# Side-chain changes in a minibinder against a LysR family regulator

A protein surface rich in long, charged side chains poses an awkward chemical problem: its charges are already well solvated, and a binder must make up for the water it displaces. The site considered here, on a DNA-binding transcriptional LysR family regulator from Pseudomonadota, presented arginines and glutamates among smaller residues, spread over helix, strand and loop.

Target sequence: MKAPVHLNALRAFEASARHGSSSGAAEELNVTAAAVGQLVRTLEEWLGAPLFHRAATGRTRLVATETALRALPDIRAGLDRLGLGLETLKVGGVRATFQ

Starting minibinder, 89 residues: SEMLDLIDDMFEFVDNNALTEEDLDILWEKVDKLRSMALKARAENKENEKVQKYFKGFKFRFVEAENEETKETFRKLLRAGRKIAEELQ

Predicted starting complex, target first:
Amino acid sequence: MKAPVHLNALRAFEASARHGSSSGAAEELNVTAAAVGQLVRTLEEWLGAPLFHRAATGRTRLVATETALRALPDIRAGLDRLGLGLETLKVGGVRATFQ
Amino acid sequence: SEMLDLIDDMFEFVDNNALTEEDLDILWEKVDKLRSMALKARAENKENEKVQKYFKGFKFRFVEAENEETKETFRKLLRAGRKIAEELQ
């Protein structure tokens, strides 16, 4: 894991929280559910704490921890800001514009 | 220790139940609690090579239990967790 954070792990975490499942996140991100799970686990190992619990019924459904819920707005905003930056890079690509 | 007490409770649960879907829901709640303790142990003991090694084993067994929910996969997970807990004493 790169210090302090891997961007793909943050994407996997945020998508998992929105979908309530690794499968839903995987479909959105075009990766496998196993890959989503591994990315989230890497982030949890870095933190030293879990980001999800399993639901009491239907144990495959993920419920974000209290700490995860408090952090999600900032993480989501950061991912959105990075996305805006990437769009700026694409628009500023003079070669792509003139083709 | 709290971690060893949980592990003992979980061994008893695994030994005394058939692991029906309802049992698995209960068991996974306990597993989540154990994993939380293992993550904390790893993070707080970065310089302890045995804790780091045992956590890698625990992580492997956790994935195994996710993929195959049998008494044996859970027992292997609990044994891996016990190695961590015993090192912390």

The starting design faced the site with its second and third helices and a loop. Each candidate was made from the current lead, the best design up to that point, and compared with it. All structures were computational predictions, and all outcomes came from assessing their interfaces rather than from measurement.

## 1. Arg35Trp

The change Arg35Trp, in binder helix 2, ranked better and became the current lead. The arginine had formed a salt bridge with target Glu44; tryptophan hydrogen-bonded to that glutamate and also lay against target Arg41. Binder Lys59 and Phe62 gained contact with Arg41, and Lys59 bonded to target Thr42, while some contacts around target Glu45, Gly48 and Pro50 lapsed. The indole probably suited this spot because it combines a hydrogen-bond donor with a broad face for an arginine to rest on.

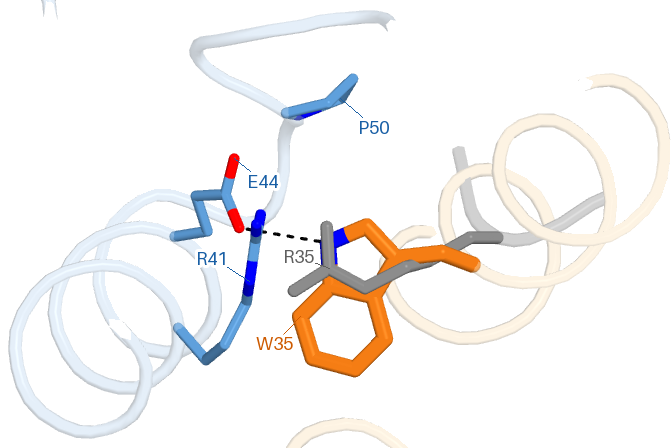
Arg35Trp beside target Arg41, Glu44 and Pro50, with the old side chain in gray, the new one in orange and target residues in blue. Only one of the repeated predictions is pictured each time, with dashes for its possible hydrogen bonds; the text goes by what most predictions agree on, which may be fewer bonds.

## 2. Phe62Tyr and Asn67Gln

Made together in helix 3, Phe62Tyr and Asn67Gln ranked better, and both were carried forward. Tyrosine kept the ring against target Arg41 and added a hydrogen bond to target Arg54. Glutamine gave up the asparagine's bond to the backbone of target Ala34 but covered Ala33 as well as Ala34. Binder Val63 reached target Gln38, and binder Asp32 lost its bond to the Arg54 backbone. Either the new hydroxyl or the longer amide side chain could have contributed.

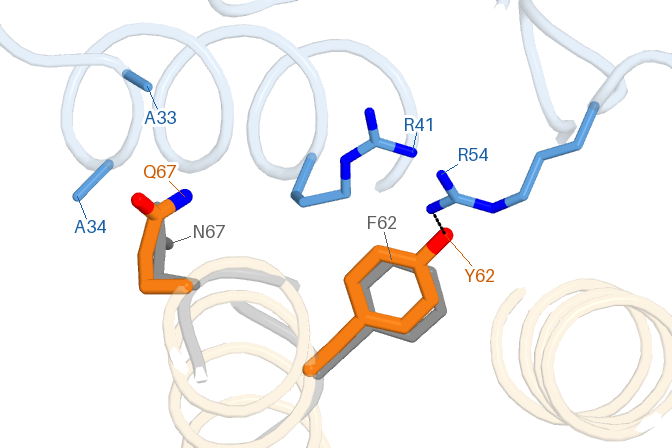
Asn67Gln and Phe62Tyr with target Ala33, Ala34, Arg41 and Arg54.

## 3. Lys56Gln

Lys56Gln, in helix 3, left the ranking about the same and was not adopted. A salt bridge to target Glu45 became a hydrogen bond to the same residue. A neutral donor apparently served about as well as a charged one, perhaps because binder Lys59 also paired with that glutamate.

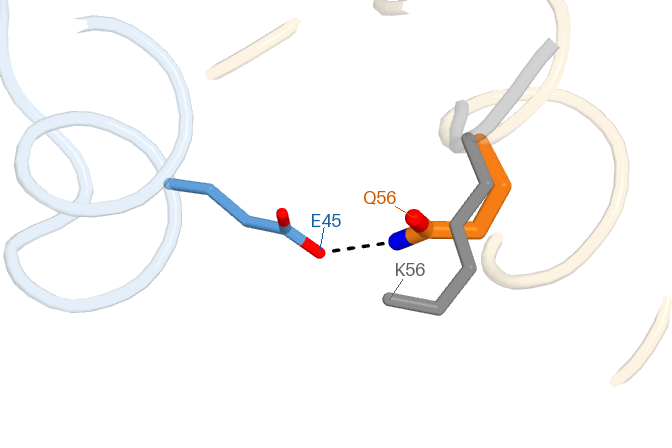
Lys56Gln next to target Glu45.

## 4. Lys40Asp

The charge reversal Lys40Asp, in helix 2, ranked about level with the current lead, which stayed in place. Both lysine and aspartate only grazed target Gly48, suggesting that this side chain lay too far toward the edge for its charge to matter much.

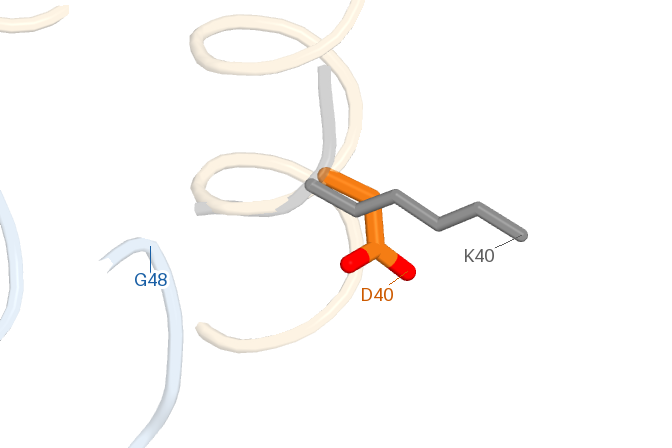
Lys40Asp near target Gly48.

## 5. Tyr62Phe and Glu69Val

Combining Tyr62Phe with the loop change Glu69Val gave a candidate that ranked worse. Phenylalanine still rested on target Arg41 but had no hydroxyl for target Arg54. Valine lost the glutamate's salt bridge to target Arg59 and found no lasting partner. Binder Glu21, Leu24 and Asp25 also lost interactions with Arg59, which minor gains elsewhere did not offset. Both changes removed a polar contact with an arginine, so the cost could not be assigned to either alone.

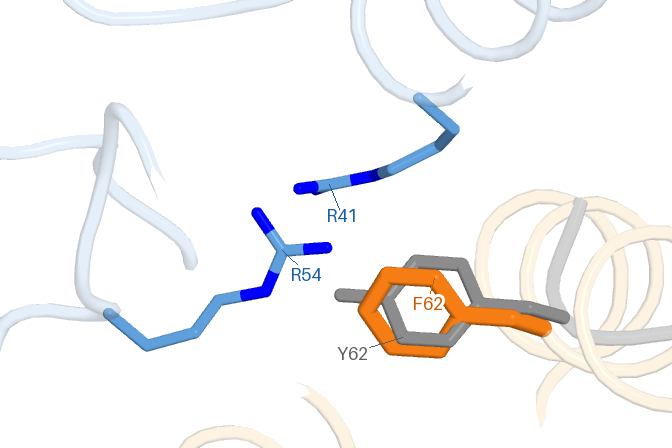
Tyr62Phe with target Arg41 and Arg54.

## 6. Glu69Tyr

On its own, Glu69Tyr ranked worse. The ring settled against target Arg59 in place of the glutamate's salt bridge, and binder Asp32 regained its bond to the backbone of target Arg54. Aromatic rings often sit well on arginines, but this loop position seemed to need the negative charge.

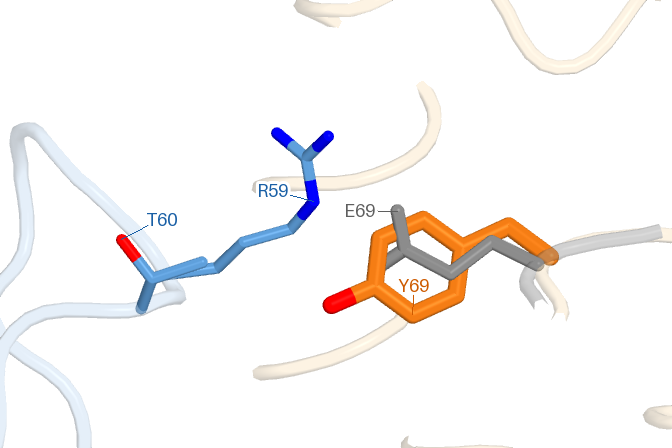
Glu69Tyr with target Arg59 and Thr60.

## 7. Phe55Tyr and Tyr62His

The helix 3 pair Phe55Tyr and Tyr62His ranked far worse. In the current lead, Phe55 had lain against target Glu45, while Tyr62 had engaged target Arg41 and Arg54. The candidate could not be placed reliably on the target, so its contacts offered no explanation. Histidine's shorter reach and the added hydroxyl at position 55 were both possible causes.

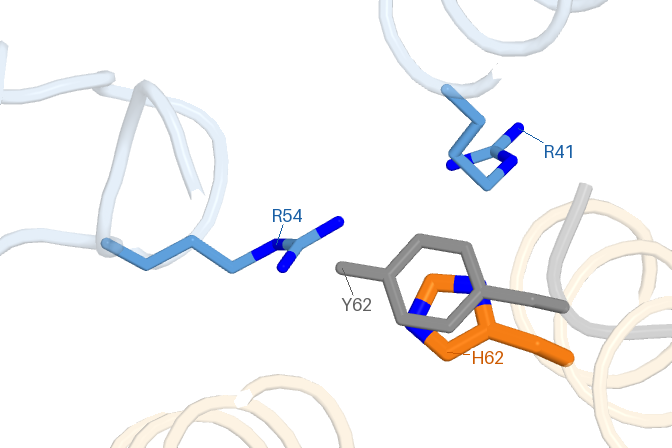
Tyr62His with target Arg41 and Arg54.

## 8. Glu69Arg

With Glu69Arg, the design ranked far worse. The salt bridge to target Arg59 disappeared, and the new arginine merely brushed target Thr60. Binder Glu21, Leu24 and Asp25 lost contacts with Arg59 too, despite new bonds from Asp25 and Asp32 to the target backbone. Like charges probably repelled each other and unsettled the pocket around Arg59. This agreed with the valine and tyrosine candidates, which also lacked the acid.

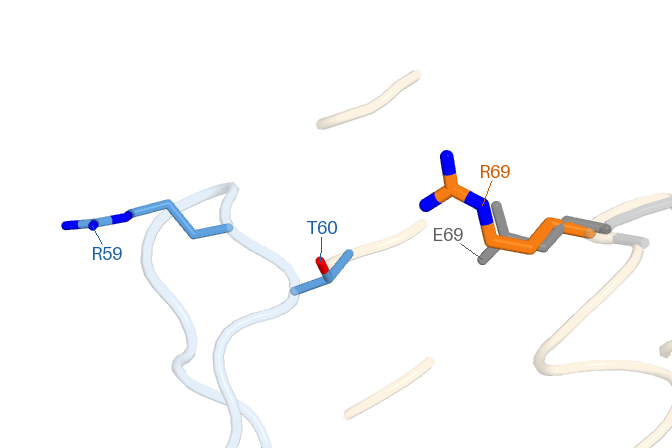
Glu69Arg with target Arg59 and Thr60.

## 9. Glu66Trp

Glu66Trp, in helix 3, also ranked far worse. The glutamate had made a salt bridge with target Arg54, and with tryptophan no dependable binding arrangement was predicted. Loss of the charge, possibly compounded by the bulk of the indole, was a plausible cause, though there were no new contacts to check this against.

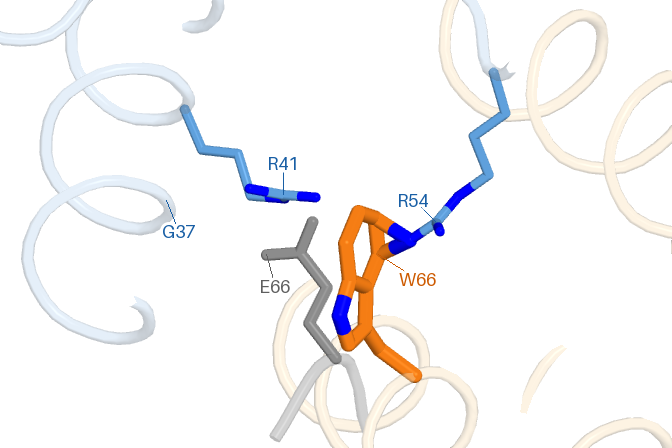
Glu66Trp with target Gly37, Arg41 and Arg54.

## 10. Leu24Gln

The helix 2 change Leu24Gln ranked worse. Leucine had packed against target Arg59, whereas glutamine hydrogen-bonded to it. Binder Glu69 drew closer against Arg59, but the salt bridges from binder Glu21 and Asp25 were lost, as was the one between binder Lys56 and target Glu45. The nonpolar leucine may have held the arginine where the surrounding acids could reach it.

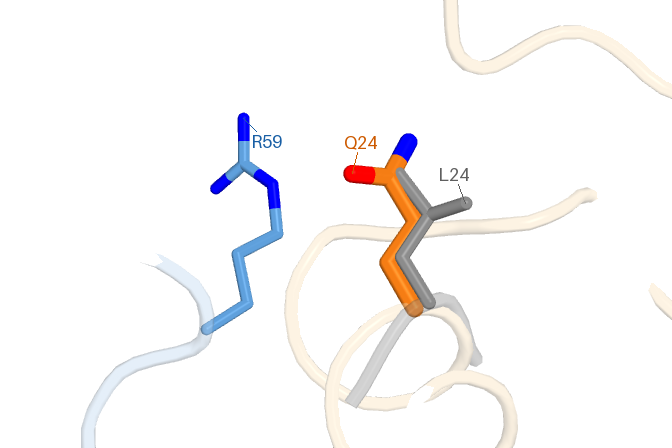
Leu24Gln beside target Arg59.

## 11. Val63Trp

Enlarging a helix 3 residue through Val63Trp ranked worse. Valine had touched target Ala34 and Gln38; tryptophan retained only Gln38. Binder Gln67 also came away from Ala34 and binder Lys56 from target Glu45, while binder Ser36 met target Pro50. The large ring may have propped the binder away from this target helix, where a compact side chain had fitted closely.

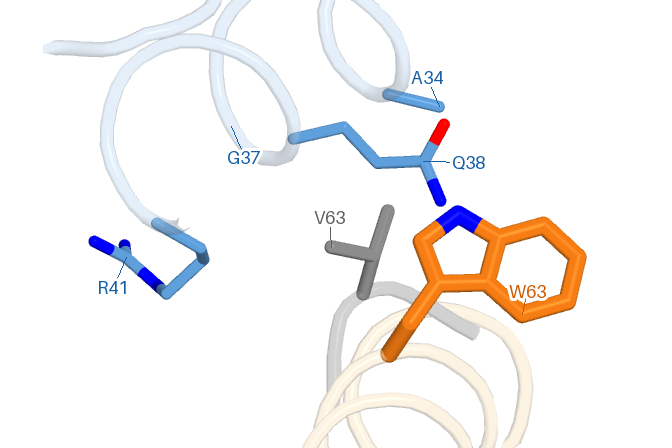
Val63Trp with target Ala34, Gly37, Gln38 and Arg41.

## 12. Asp32Tyr

Asp32Tyr, in helix 2, ranked far worse than the current lead. Tyrosine still lay against target Arg54 but could not reproduce the aspartate's salt bridge. Binder Tyr62 and Glu66 lost their polar contacts with Arg54 as well, and binder Asp25 its bridge to target Arg59. The small acid appeared to position Arg54 for partners on the neighboring binder helix.

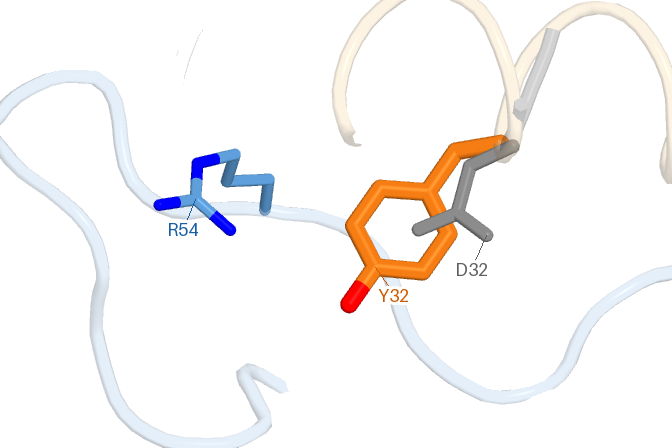
Asp32Tyr beside target Arg54.

## 13. Arg42Asn

Arg42Asn, in helix 2, ranked better and was taken into the current lead. Arginine had rested on target Glu45 and hydrogen-bonded to its backbone, whereas asparagine hardly reached it. Nothing was gained elsewhere, so the contacts did not explain the result. Possibly a long, flexible cation cost more to hold in place here than it returned.

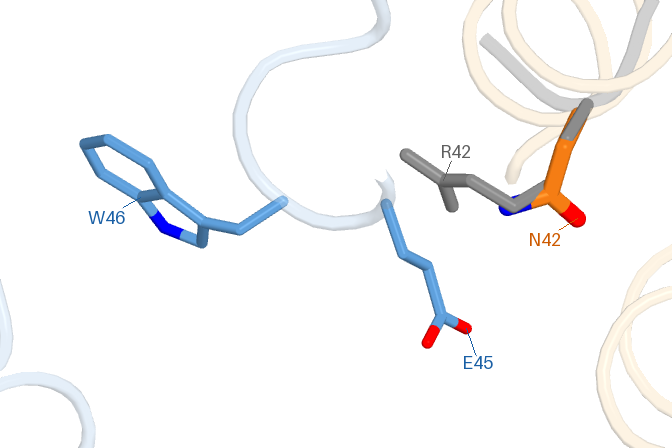
Arg42Asn with target Glu45 and Trp46.

## 14. Trp35Arg

The reversion Trp35Arg ranked far worse. It restored the salt bridge to target Glu44 and the earlier contacts near target Glu45, Gly48 and Pro50, but removed the ring from target Arg41. Binder Lys59 let go of Arg41 and target Thr42, and binder Lys56 lost its bridge to Glu45. This largely mirrored the first candidate and supported the inference that covering Arg41 was worth more than pairing charges with Glu44.

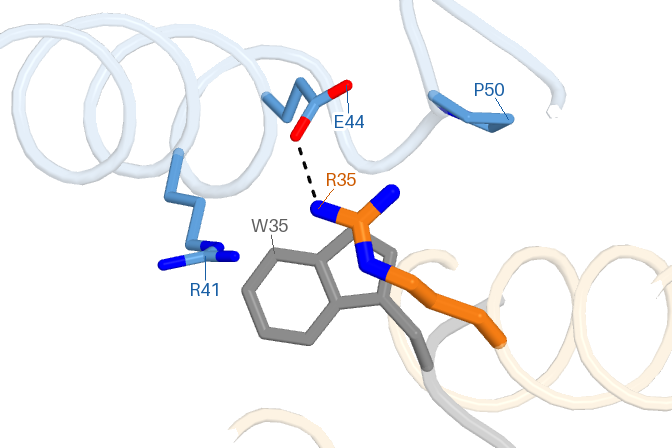
Trp35Arg with target Arg41, Glu44 and Pro50.

## 15. Glu21Tyr and Trp28Glu

Together, Glu21Tyr and Trp28Glu in helix 2 ranked far worse. Tyrosine gave up the salt bridge to target Arg59 and made no persistent contact. Trp28 had lain against both target Arg54 and Arg59; glutamate touched only Arg54, forming a salt bridge there. Meanwhile binder Asp32 lost its own bridge to Arg54, and binder Tyr62 its hydrogen bonds to target Arg41 and Arg54. The new acid may simply have displaced existing partners while Arg59 was left less enclosed, but the two changes were not separated.

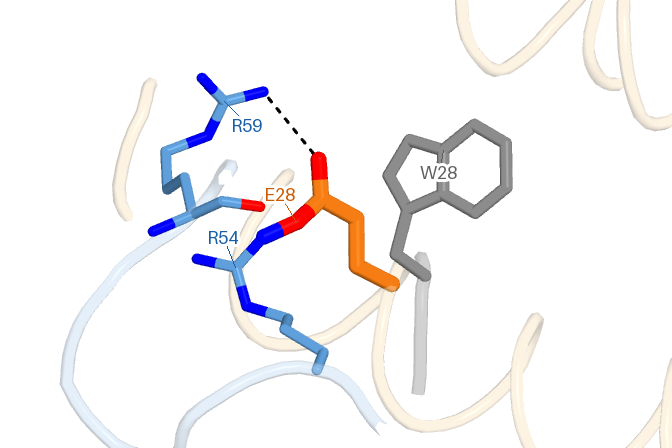
Trp28Glu with target Arg54 and Arg59.

## 16. Asn42Lys

Asn42Lys ranked worse. Where asparagine had scarcely met target Glu45, lysine packed against it and formed a salt bridge. Binder Ser36 gained contact with target Pro50, but binder Lys56 lost its bridge to Glu45, so one ion pair replaced another. Since both arginine and lysine ranked below asparagine, a long cation seemed unhelpful here, perhaps because other binder lysines already served Glu45.

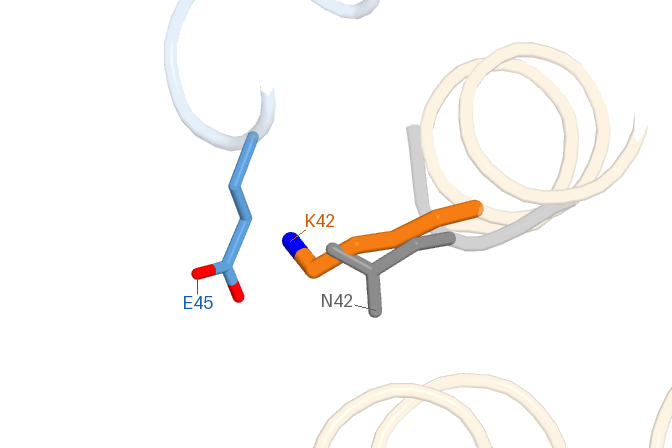
Asn42Lys next to target Glu45.

## 17. Asp25Gln and Trp35Leu

The candidate carrying Asp25Gln and Trp35Leu ranked far worse. Asp25 had formed a salt bridge with target Arg59, and Trp35 had covered target Arg41 while bonding to Glu44. The prediction gave no trustworthy placement for the altered binder. Glutamine lacks the charge, and leucine lacks both the aromatic face and the donor, so either loss could have mattered.

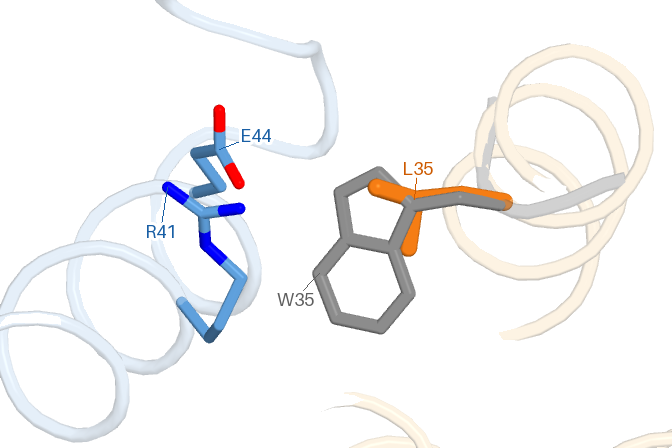
Trp35Leu with target Arg41 and Glu44, the variant overlaid on the earlier design's pose.

## 18. Glu66Met

A worse ranking followed Glu66Met. The glutamate had bridged target Arg41 and Arg54, while methionine only lay against target Gly37. Binder Tyr62 also lost its hydrogen bond to Arg41. Taken with the tryptophan candidate, this suggested that the position needed a carboxylate between the arginines, with flexible methionine the less disruptive of the two replacements.

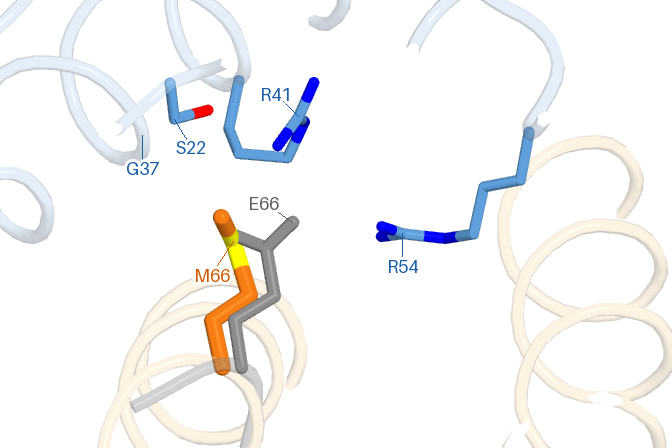
Glu66Met with target Ser22, Gly37, Arg41 and Arg54.

## 19. Leu39Phe and Phe55Gln

Leu39Phe with Phe55Gln ranked far worse. Leu39, in helix 2, had nestled against target Glu44, Gly48, Ala49 and Pro50, and Phe55 against target Glu45. No convincing complex emerged, leaving the cause unresolved. The larger ring may have crowded the target loop, or glutamine may have removed useful nonpolar packing.

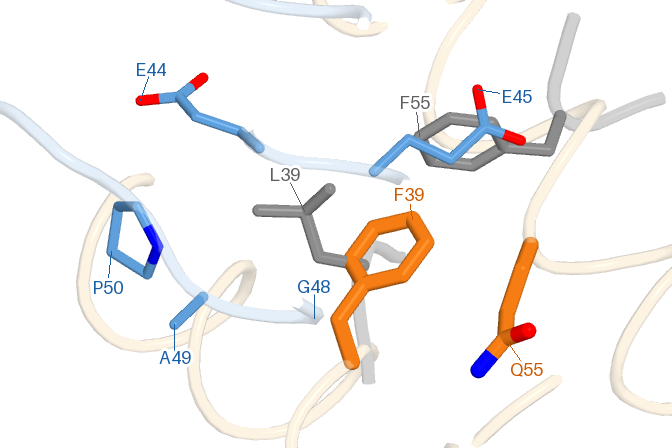
Leu39Phe and Phe55Gln with target Glu44, Glu45, Gly48, Ala49 and Pro50.

## The best design and what the site favored

The best design was candidate 13, which carried Arg35Trp, Arg42Asn, Phe62Tyr and Asn67Gln. It ranked far better than the starting design, and its interface was predicted with confidence.

Final sequence: SEMLDLIDDMFEFVDNNALTEEDLDILWEKVDKLWSMALKANAENKENEKVQKYFKGFKFRYVEAEQEETKETFRKLLRAGRKIAEELQ

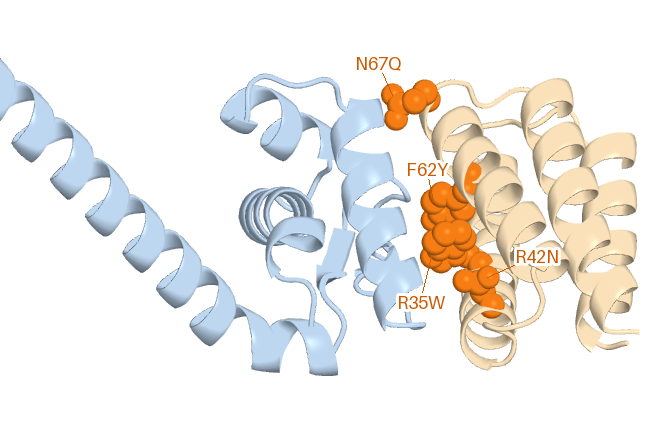
The whole final complex, with the target in pale blue, the binder in pale orange and side chains that differ from the start as orange spheres.

The predictions favored surrounding the target's arginines with both acids and packing surfaces. Target Arg59 was held by binder Glu21, Asp25 and Glu69, with Leu24 and Trp28 alongside. Target Arg54 was met by binder Asp32, Glu66, Trp28 and Tyr62, and target Arg41 by binder Trp35, Tyr62, Glu66 and Lys59. Single changes gave the clearest support to acids at binder positions 32, 66 and 69, tryptophan at 35, nonpolar leucine at 24, compact valine at 63 and short, neutral asparagine at 42. Binder Glu21, Asp25, Trp28, Leu39, Phe55, Tyr62 and Gln67 were changed only in pairs, so their individual importance was less certain. Position 40 tolerated a charge reversal, and position 56 a neutral donor.

The predictions disfavored trading the arginine-facing acids for rings or nonpolar groups, placing a positive charge beside target Arg59, adding bulk at binder position 63 and putting a long cation at position 42. New hydrogen bonds or salt bridges were no advantage when they came at the expense of those already in place.